Side-chain replacements in an antibody against a DeoR family regulator

The target is a DeoR family transcriptional regulator from Streptomyces: MSASTDRARIRTLLATVRREGGIWTTSRAQDVYRPLGIVQRGTARRDLALLAEHGHLVEVPGHDRTYRVNQARDAA

The starting antibody Fv, with heavy (HC) and light (LC) chains each numbered sequentially: VH: QVQLVQSGAEVKKPGASVKVSCKASGYTFTTYGITWVRQAPGQGLEWMGWILVNTGFINYAQRLQGRVTMTTDTSTSTAYMELRSLRSDDTAVYYCARMIPLFPGRGTILFDPWGQGTLVTVSS VL: DIQMTQSPSSLSASVGDRVTITCRASQSISSNLNWYQQKPGKAPKLLISAASSLQSGVPSRFSGSGSGTDFTLTISSLQPDDFATYYCQQVYSAPSTFGQGTKLEIK

Computed backbone of the complex, before any changes:
């Protein structure tokens, strides 16, 4: 699995998150990935966590693995 | 109006390659994807793959993996599909279409509009 | 891969008839189904997205229904312009796949 393929995948998720807003779960990320040919749930889960780790998403308090767009970072 | 205009018909021998172009106009090229679909004479439609222009994400149909390359040139708003190691059963009309990625909760992915098609004939 | 099976493969009908074409997926695709019309020598034209959403400029005599595995395209009163081949397409999972087509001919 190439680093450039991973980057393109993660960029696609981030672009979709920014466009749609709202609450993001692993299942919602899978709905983005499935038609694109990315079938592993763990990939969707780890990519959301990575976006949160890098400040693009923030975890919703009291809800494990549930995220929203970090508007302070993305407004910049 | 949104248009996709494809390059002209090609006649090739087995073992050759073909590169079909698809020039987009009437929309921001980088906002959407481009998909390629082919149709053998008298047959149905076969999805070949797609490229998301803004992110560079590509997915090829497994049957064609290793023989197909999809690229874009954003400076000319043009997508390309290259198919290598041609066989007689690659004879088909090759279509490009704009892919609108409307994921669940907002709609579905759809292909609209389509280019006019490019006939590729592979014969000895 | 998700197989899409259309019924019937061909159909003869008269102007004014109500026509129903069905499409069955080999597994649930929710509502991730599109319908296309194709006339000889022309590219396919999108009619319906998301199982039931009519595209702009498509006559209201076209409708789509269904969810899961069973989907229907209906033409409520057939017009001369409607004689064509119709394809369903799933966009739930890659590879995207099409039904084999339904050829609608004048009776």

All structures and binding changes here are computed predictions, unconfirmed by measurement.

True or false: with HC p.Phe57Ile and LC p.Tyr92Phe, the antibody is predicted to bind less well than at the start. True, far less well. Originally, Phe57 in CDR-H2 lies against target Ala8, Arg9, Leu36 and Ile38, and Tyr92 in CDR-L3 against target Arg34. The mutant cannot be placed reliably. Branched isoleucine may fit that patch poorly, though the lost tyrosine hydroxyl could also matter.

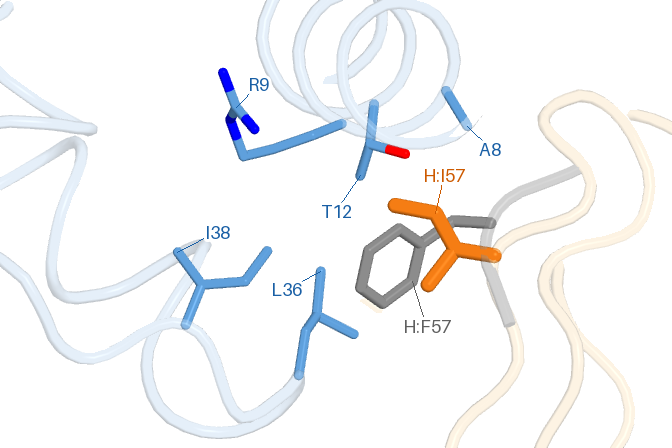
HC p.Phe57Ile near target Ala8, Arg9, Leu36 and Ile38, with the old side chain gray, the new one orange and target residues blue. In every panel, a dashed line is a polar contact in that particular model; the text counts only contacts that most of the models share.

Hypothetically, would HC p.Thr55Ile with HC p.Arg106Lys make binding worse or better? Much worse, by prediction, with no dependable pose. Thr55 in CDR-H2 nestles against target Arg11 and Thr12, making a backbone hydrogen bond to the first and a hydrogen bond to the second. Isoleucine lacks its hydroxyl, a plausible cost. In CDR-H3, lysine keeps the positive charge that Arg106 holds near target Arg19.

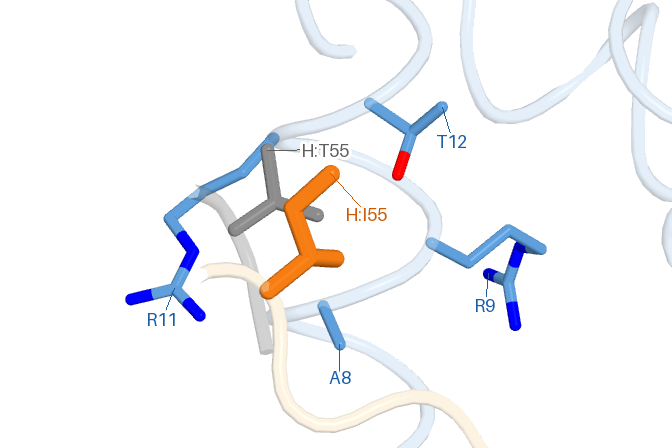
HC p.Thr55Ile near target Arg11 and Thr12.

Predict the direction in which HC p.Thr55Pro with LC p.Tyr92Val shifts affinity. Downward; computed affinity drops steeply, and the binding arrangement is uncertain. Proline removes the hydroxyl beside target Thr12 and constrains the backbone, while valine offers target Arg34 less surface than tyrosine. Either could be responsible.

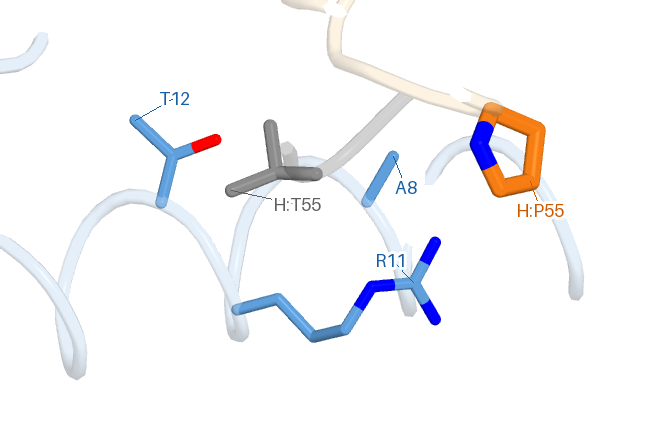
HC p.Thr55Pro laid onto the earlier pose, near target Ala8, Arg11 and Thr12.

Say we engineer in HC p.Phe103Ile and LC p.Ala94Asp. Gain, loss, or no real change? A large predicted loss, again without a trustworthy pose. Phe103 in CDR-H3 covers target Thr16, Val32 and Pro35, which isoleucine may be too small to span. Ala94 in CDR-L3 grazes target Arg34 through Gly37, where a charge might be costly to bury.

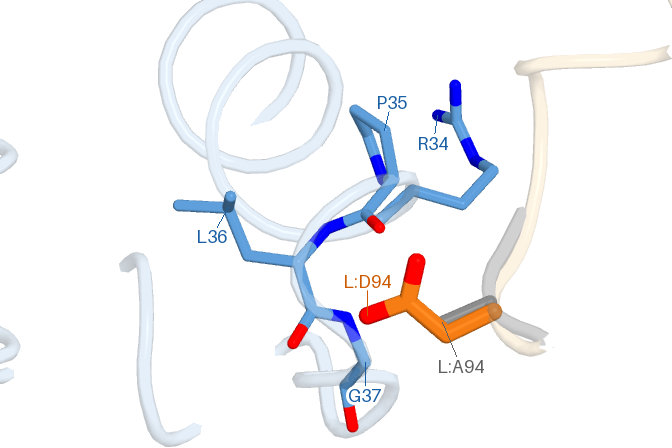
LC p.Ala94Asp laid onto the earlier pose, near target Arg34, Pro35, Leu36 and Gly37.

How is binding affected by HC p.Pro104Ser with LC p.Tyr92Asn? Hardly at all, in the model. Pro104 in CDR-H3 has no consistent contact, whereas serine makes a backbone hydrogen bond to target Glu20. Asn92 only brushes target Arg34 and Pro35, and HC Trp50 loses its packing against Pro35. Gains and losses may cancel, and the starting design remains the running best.

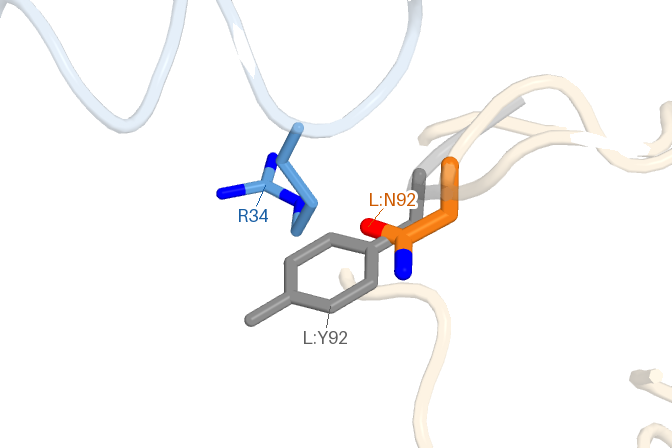
LC p.Tyr92Asn beside target Arg34.

True or false: LC p.Tyr92Trp with LC p.Ser93Pro weakens predicted binding. True, greatly, leaving no reliable pose. Tryptophan keeps an aromatic ring available to target Arg34. Ser93 only skims target Arg34 and Pro35, but proline there could distort CDR-L3, so the bigger ring need not be the cause.

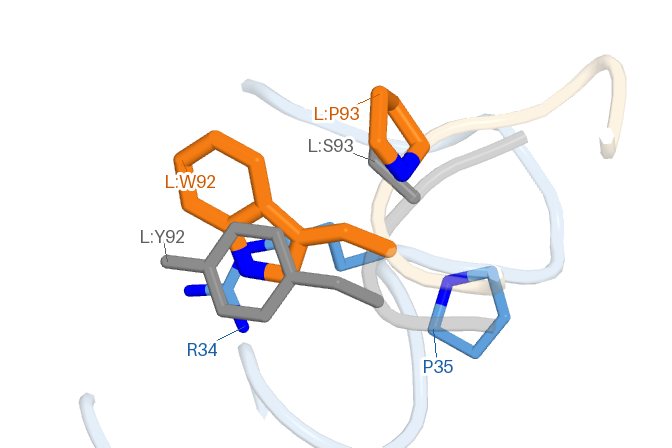
LC p.Tyr92Trp and LC p.Ser93Pro near target Arg34 and Pro35.

Would HC p.Gly56Ile with LC p.Tyr92Arg make binding worse or better? Far worse, the model suggests, and the mutant's placement is doubtful. Gly56 barely reaches target Ala8, but its turn in CDR-H2 may need glycine's flexibility. Arginine at LC 92 would also bring like charge toward target Arg34.

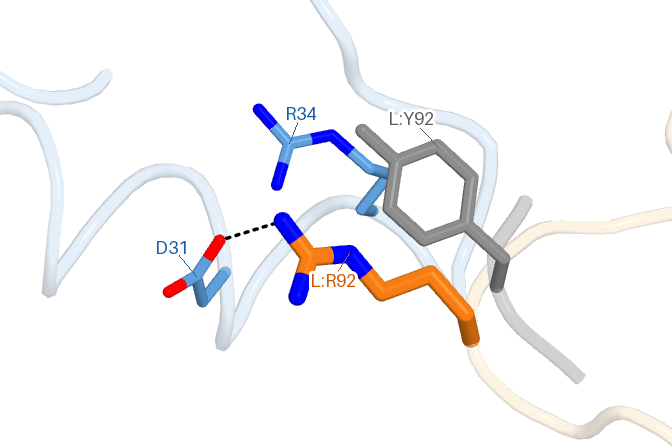
LC p.Tyr92Arg near target Asp31 and Arg34.

Which way do HC p.Gly105Lys and LC p.Val91Leu shift affinity? Upward; predicted affinity rises. Position 105 in CDR-H3 has no lasting target contact before or after, and position 91 in CDR-L3 only brushes target Pro35 either way. The contacts do not explain the gain. Both replacements enter the running best.

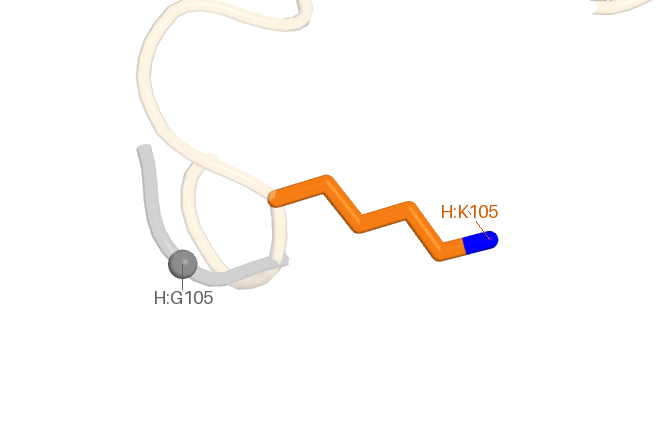
HC p.Gly105Lys, with no target residue close enough to draw.

Say we add HC p.Asn59Asp and LC p.Leu91Val. Gain, loss, or no real change? A predicted loss. Asn59 in CDR-H2 hydrogen-bonds to the backbone of target Leu36, while aspartate merely grazes Leu36 and Gly37. A negative charge may sit poorly near backbone carbonyls. However, restoring Val91, still in faint contact with target Pro35, also undoes half of the previous pair.

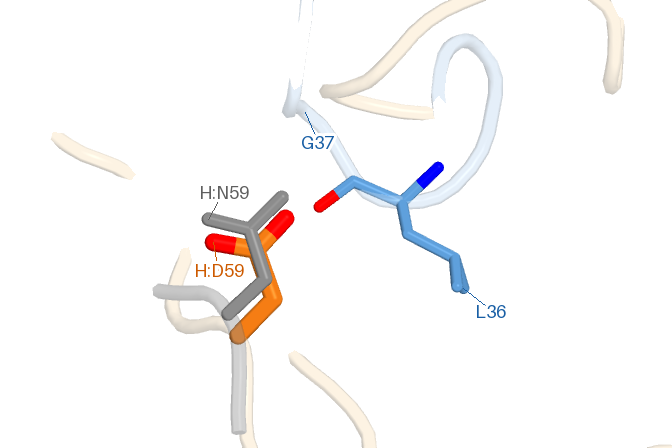
HC p.Asn59Asp near target Leu36 and Gly37.

How is binding affected by HC p.Thr55Ser with HC p.Phe103Tyr? Negatively, by prediction. Serine retains threonine's hydrogen bonds and packing with target Arg11 and Thr12. Phe103 rests on target Thr16, Val32, Pro35 and Leu36, but tyrosine leaves them and just skims target Arg19 and Glu20. Its hydroxyl probably suits this largely nonpolar patch badly, although neither replacement is tested alone.

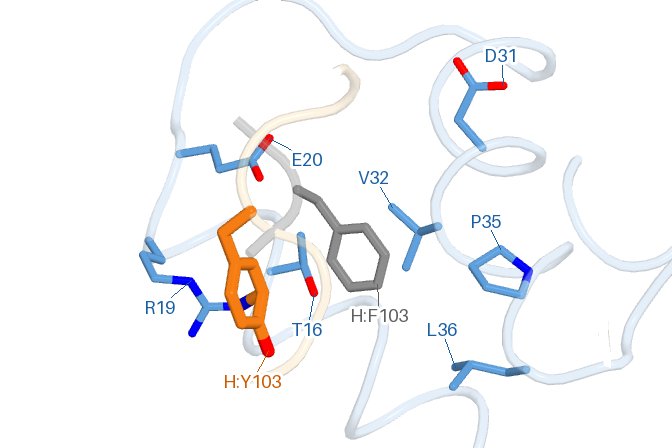
HC p.Phe103Tyr among target Thr16, Arg19, Glu20, Val32, Pro35 and Leu36.

True or false: with HC p.Pro104Thr and LC p.Ser93Gly, the antibody binds less well than the running best. False; it is predicted to bind better. Pro104 by now leans on target Glu20. Threonine hydrogen-bonds to Glu20 through both backbone and side chain, bonds to target Arg28, and sits against Arg28 and Asp31. These polar contacts plausibly outweigh two losses: Gly93 gives up serine's packing against target Arg34, and HC Asn59 its bond to target Leu36. Both replacements are kept.

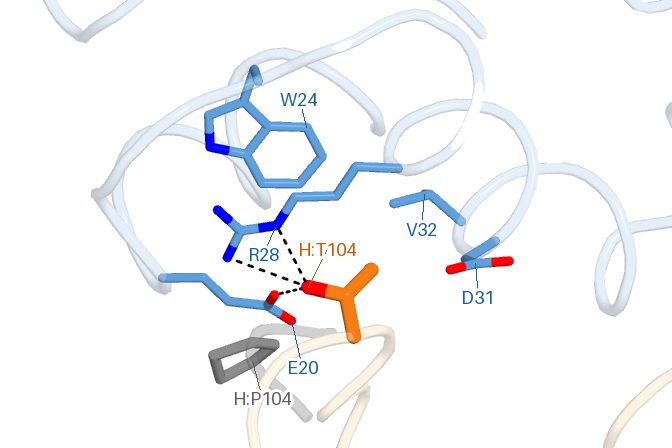
HC p.Pro104Thr near target Glu20, Arg28 and Asp31, with the old binder laid onto the new pose.

Hypothetically, would HC p.Trp50Ile with HC p.Asn59Ala make binding worse or better? Better, as computed. Trp50 in CDR-H2 presses on target Pro35 and Leu36, and Asn59 brushes both; their smaller successors only graze Leu36. HC Leu52 gains packing against Leu36, while HC Thr104 loses it against target Asp31. Less bulk may let the loop settle more comfortably. The pair joins the running best.

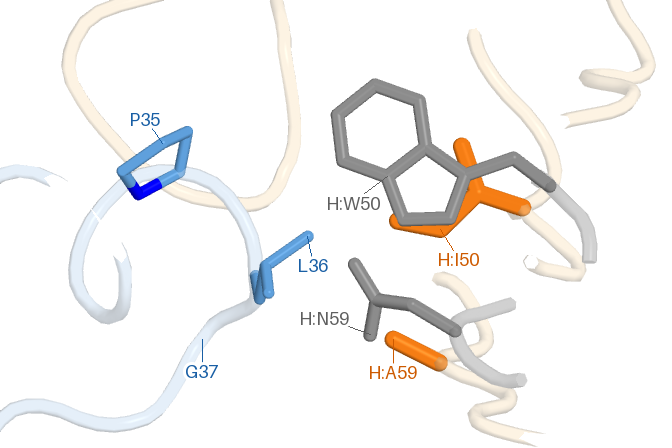
HC p.Trp50Ile and HC p.Asn59Ala near target Pro35, Leu36 and Gly37.

Predict how HC p.Ile50Trp with LC p.Gly93Arg shifts affinity. Downward; modelled affinity drops. Tryptophan regains close contact with target Leu36, arginine reaches target Val39, and LC Ala94 gains a backbone bond with target Pro35. Yet HC Leu52 loses its packing against Leu36, HC Ile109 its packing against Pro35, and HC Thr104 its backbone bond to target Glu20. The added bulk seems to displace other contacts.

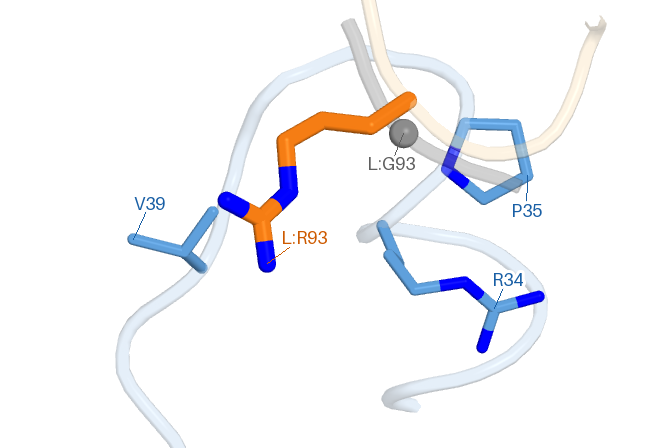
LC p.Gly93Arg near target Arg34, Pro35 and Val39.

Say we introduce LC p.Tyr92Asp and LC p.Gly93Arg. Gain, loss, or no real change? No real change is predicted. Aspartate trades tyrosine's packing against target Arg34 for a salt bridge. Where glycine made only slight contact, Arg93 lies against that same arginine, so attraction and repulsion may offset each other. Since Arg93 is tolerated here, suspicion for the previous loss leans toward Trp50. The running best stands.

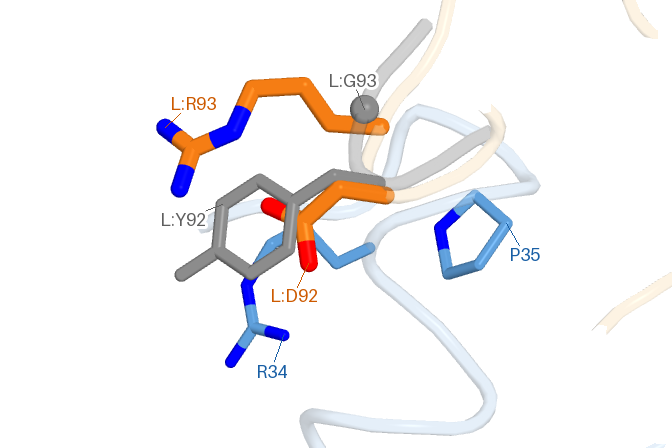
LC p.Tyr92Asp and LC p.Gly93Arg near target Arg34 and Pro35.

How is binding affected by HC p.Phe57Met with LC p.Tyr92Trp? It isn't much, according to the prediction. Flexible methionine covers the same target residues as phenylalanine: Ala8, Arg9, Leu36 and Ile38. Trp92 stays against target Arg34 and adds a backbone hydrogen bond. HC Ala59 takes over packing against target Leu36 from HC Leu52, and HC Lys105 gains a backbone bond to target Glu20. These rearrangements bring no clear benefit, and neither replacement is kept.

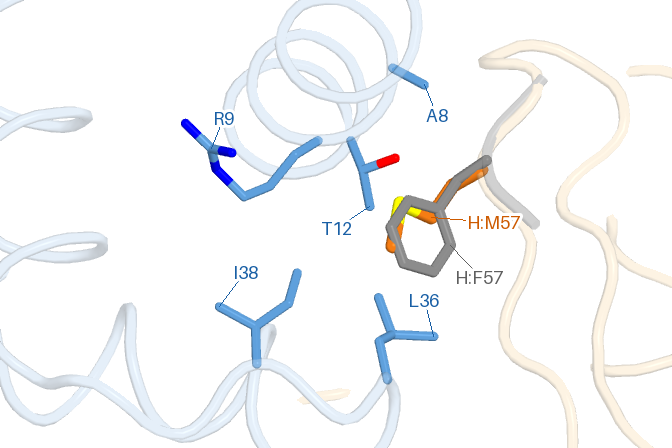
HC p.Phe57Met near target Ala8, Arg9, Leu36 and Ile38.

The overall best carries HC p.Trp50Ile, p.Asn59Ala, p.Pro104Thr and p.Gly105Lys, with LC p.Val91Leu and p.Ser93Gly. It has a confidently modelled interface and is predicted to bind far better than the start: VH: QVQLVQSGAEVKKPGASVKVSCKASGYTFTTYGITWVRQAPGQGLEWMGIILVNTGFIAYAQRLQGRVTMTTDTSTSTAYMELRSLRSDDTAVYYCARMIPLFTKRGTILFDPWGQGTLVTVSS VL: DIQMTQSPSSLSASVGDRVTITCRASQSISSNLNWYQQKPGKAPKLLISAASSLQSGVPSRFSGSGSGTDFTLTISSLQPDDFATYYCQQLYGAPSTFGQGTKLEIK

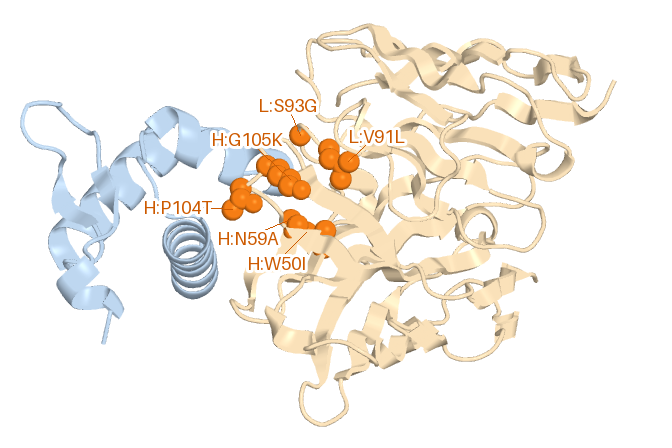
The final complex, target pale blue and binder pale orange, with side chains that differ from the start as orange spheres.

The predictions favor nonpolar cover for the target's helical surface: HC Leu52 on target Thr12 and Leu36, HC Phe103 on Thr16 and Val32, HC Ile109 on Pro35, and phenylalanine or methionine at HC 57 over Ala8, Arg9, Leu36 and Ile38. They favor small hydroxyl-bearing residues at HC 55, beside target Arg11 and Thr12, and HC 104, beside target Glu20. Backbone hydrogen bonds link HC Pro101 to target Arg19, HC Phe103 and Thr104 to Glu20, and LC Ala94 to Arg34. LC Tyr92 also meets target Arg34, though asparagine, aspartate and tryptophan are each tolerated in some combination.

Reduced bulk at HC 50 and 59 is favored, as is keeping HC Lys105 with LC Leu91. Because replacements come in pairs, the cautions are tentative: avoid isoleucine or proline at HC 55, isoleucine at HC 56 or 57, isoleucine or tyrosine at HC 103, aspartate at HC 59 or LC 94, proline at LC 93, and phenylalanine, valine or arginine at LC 92.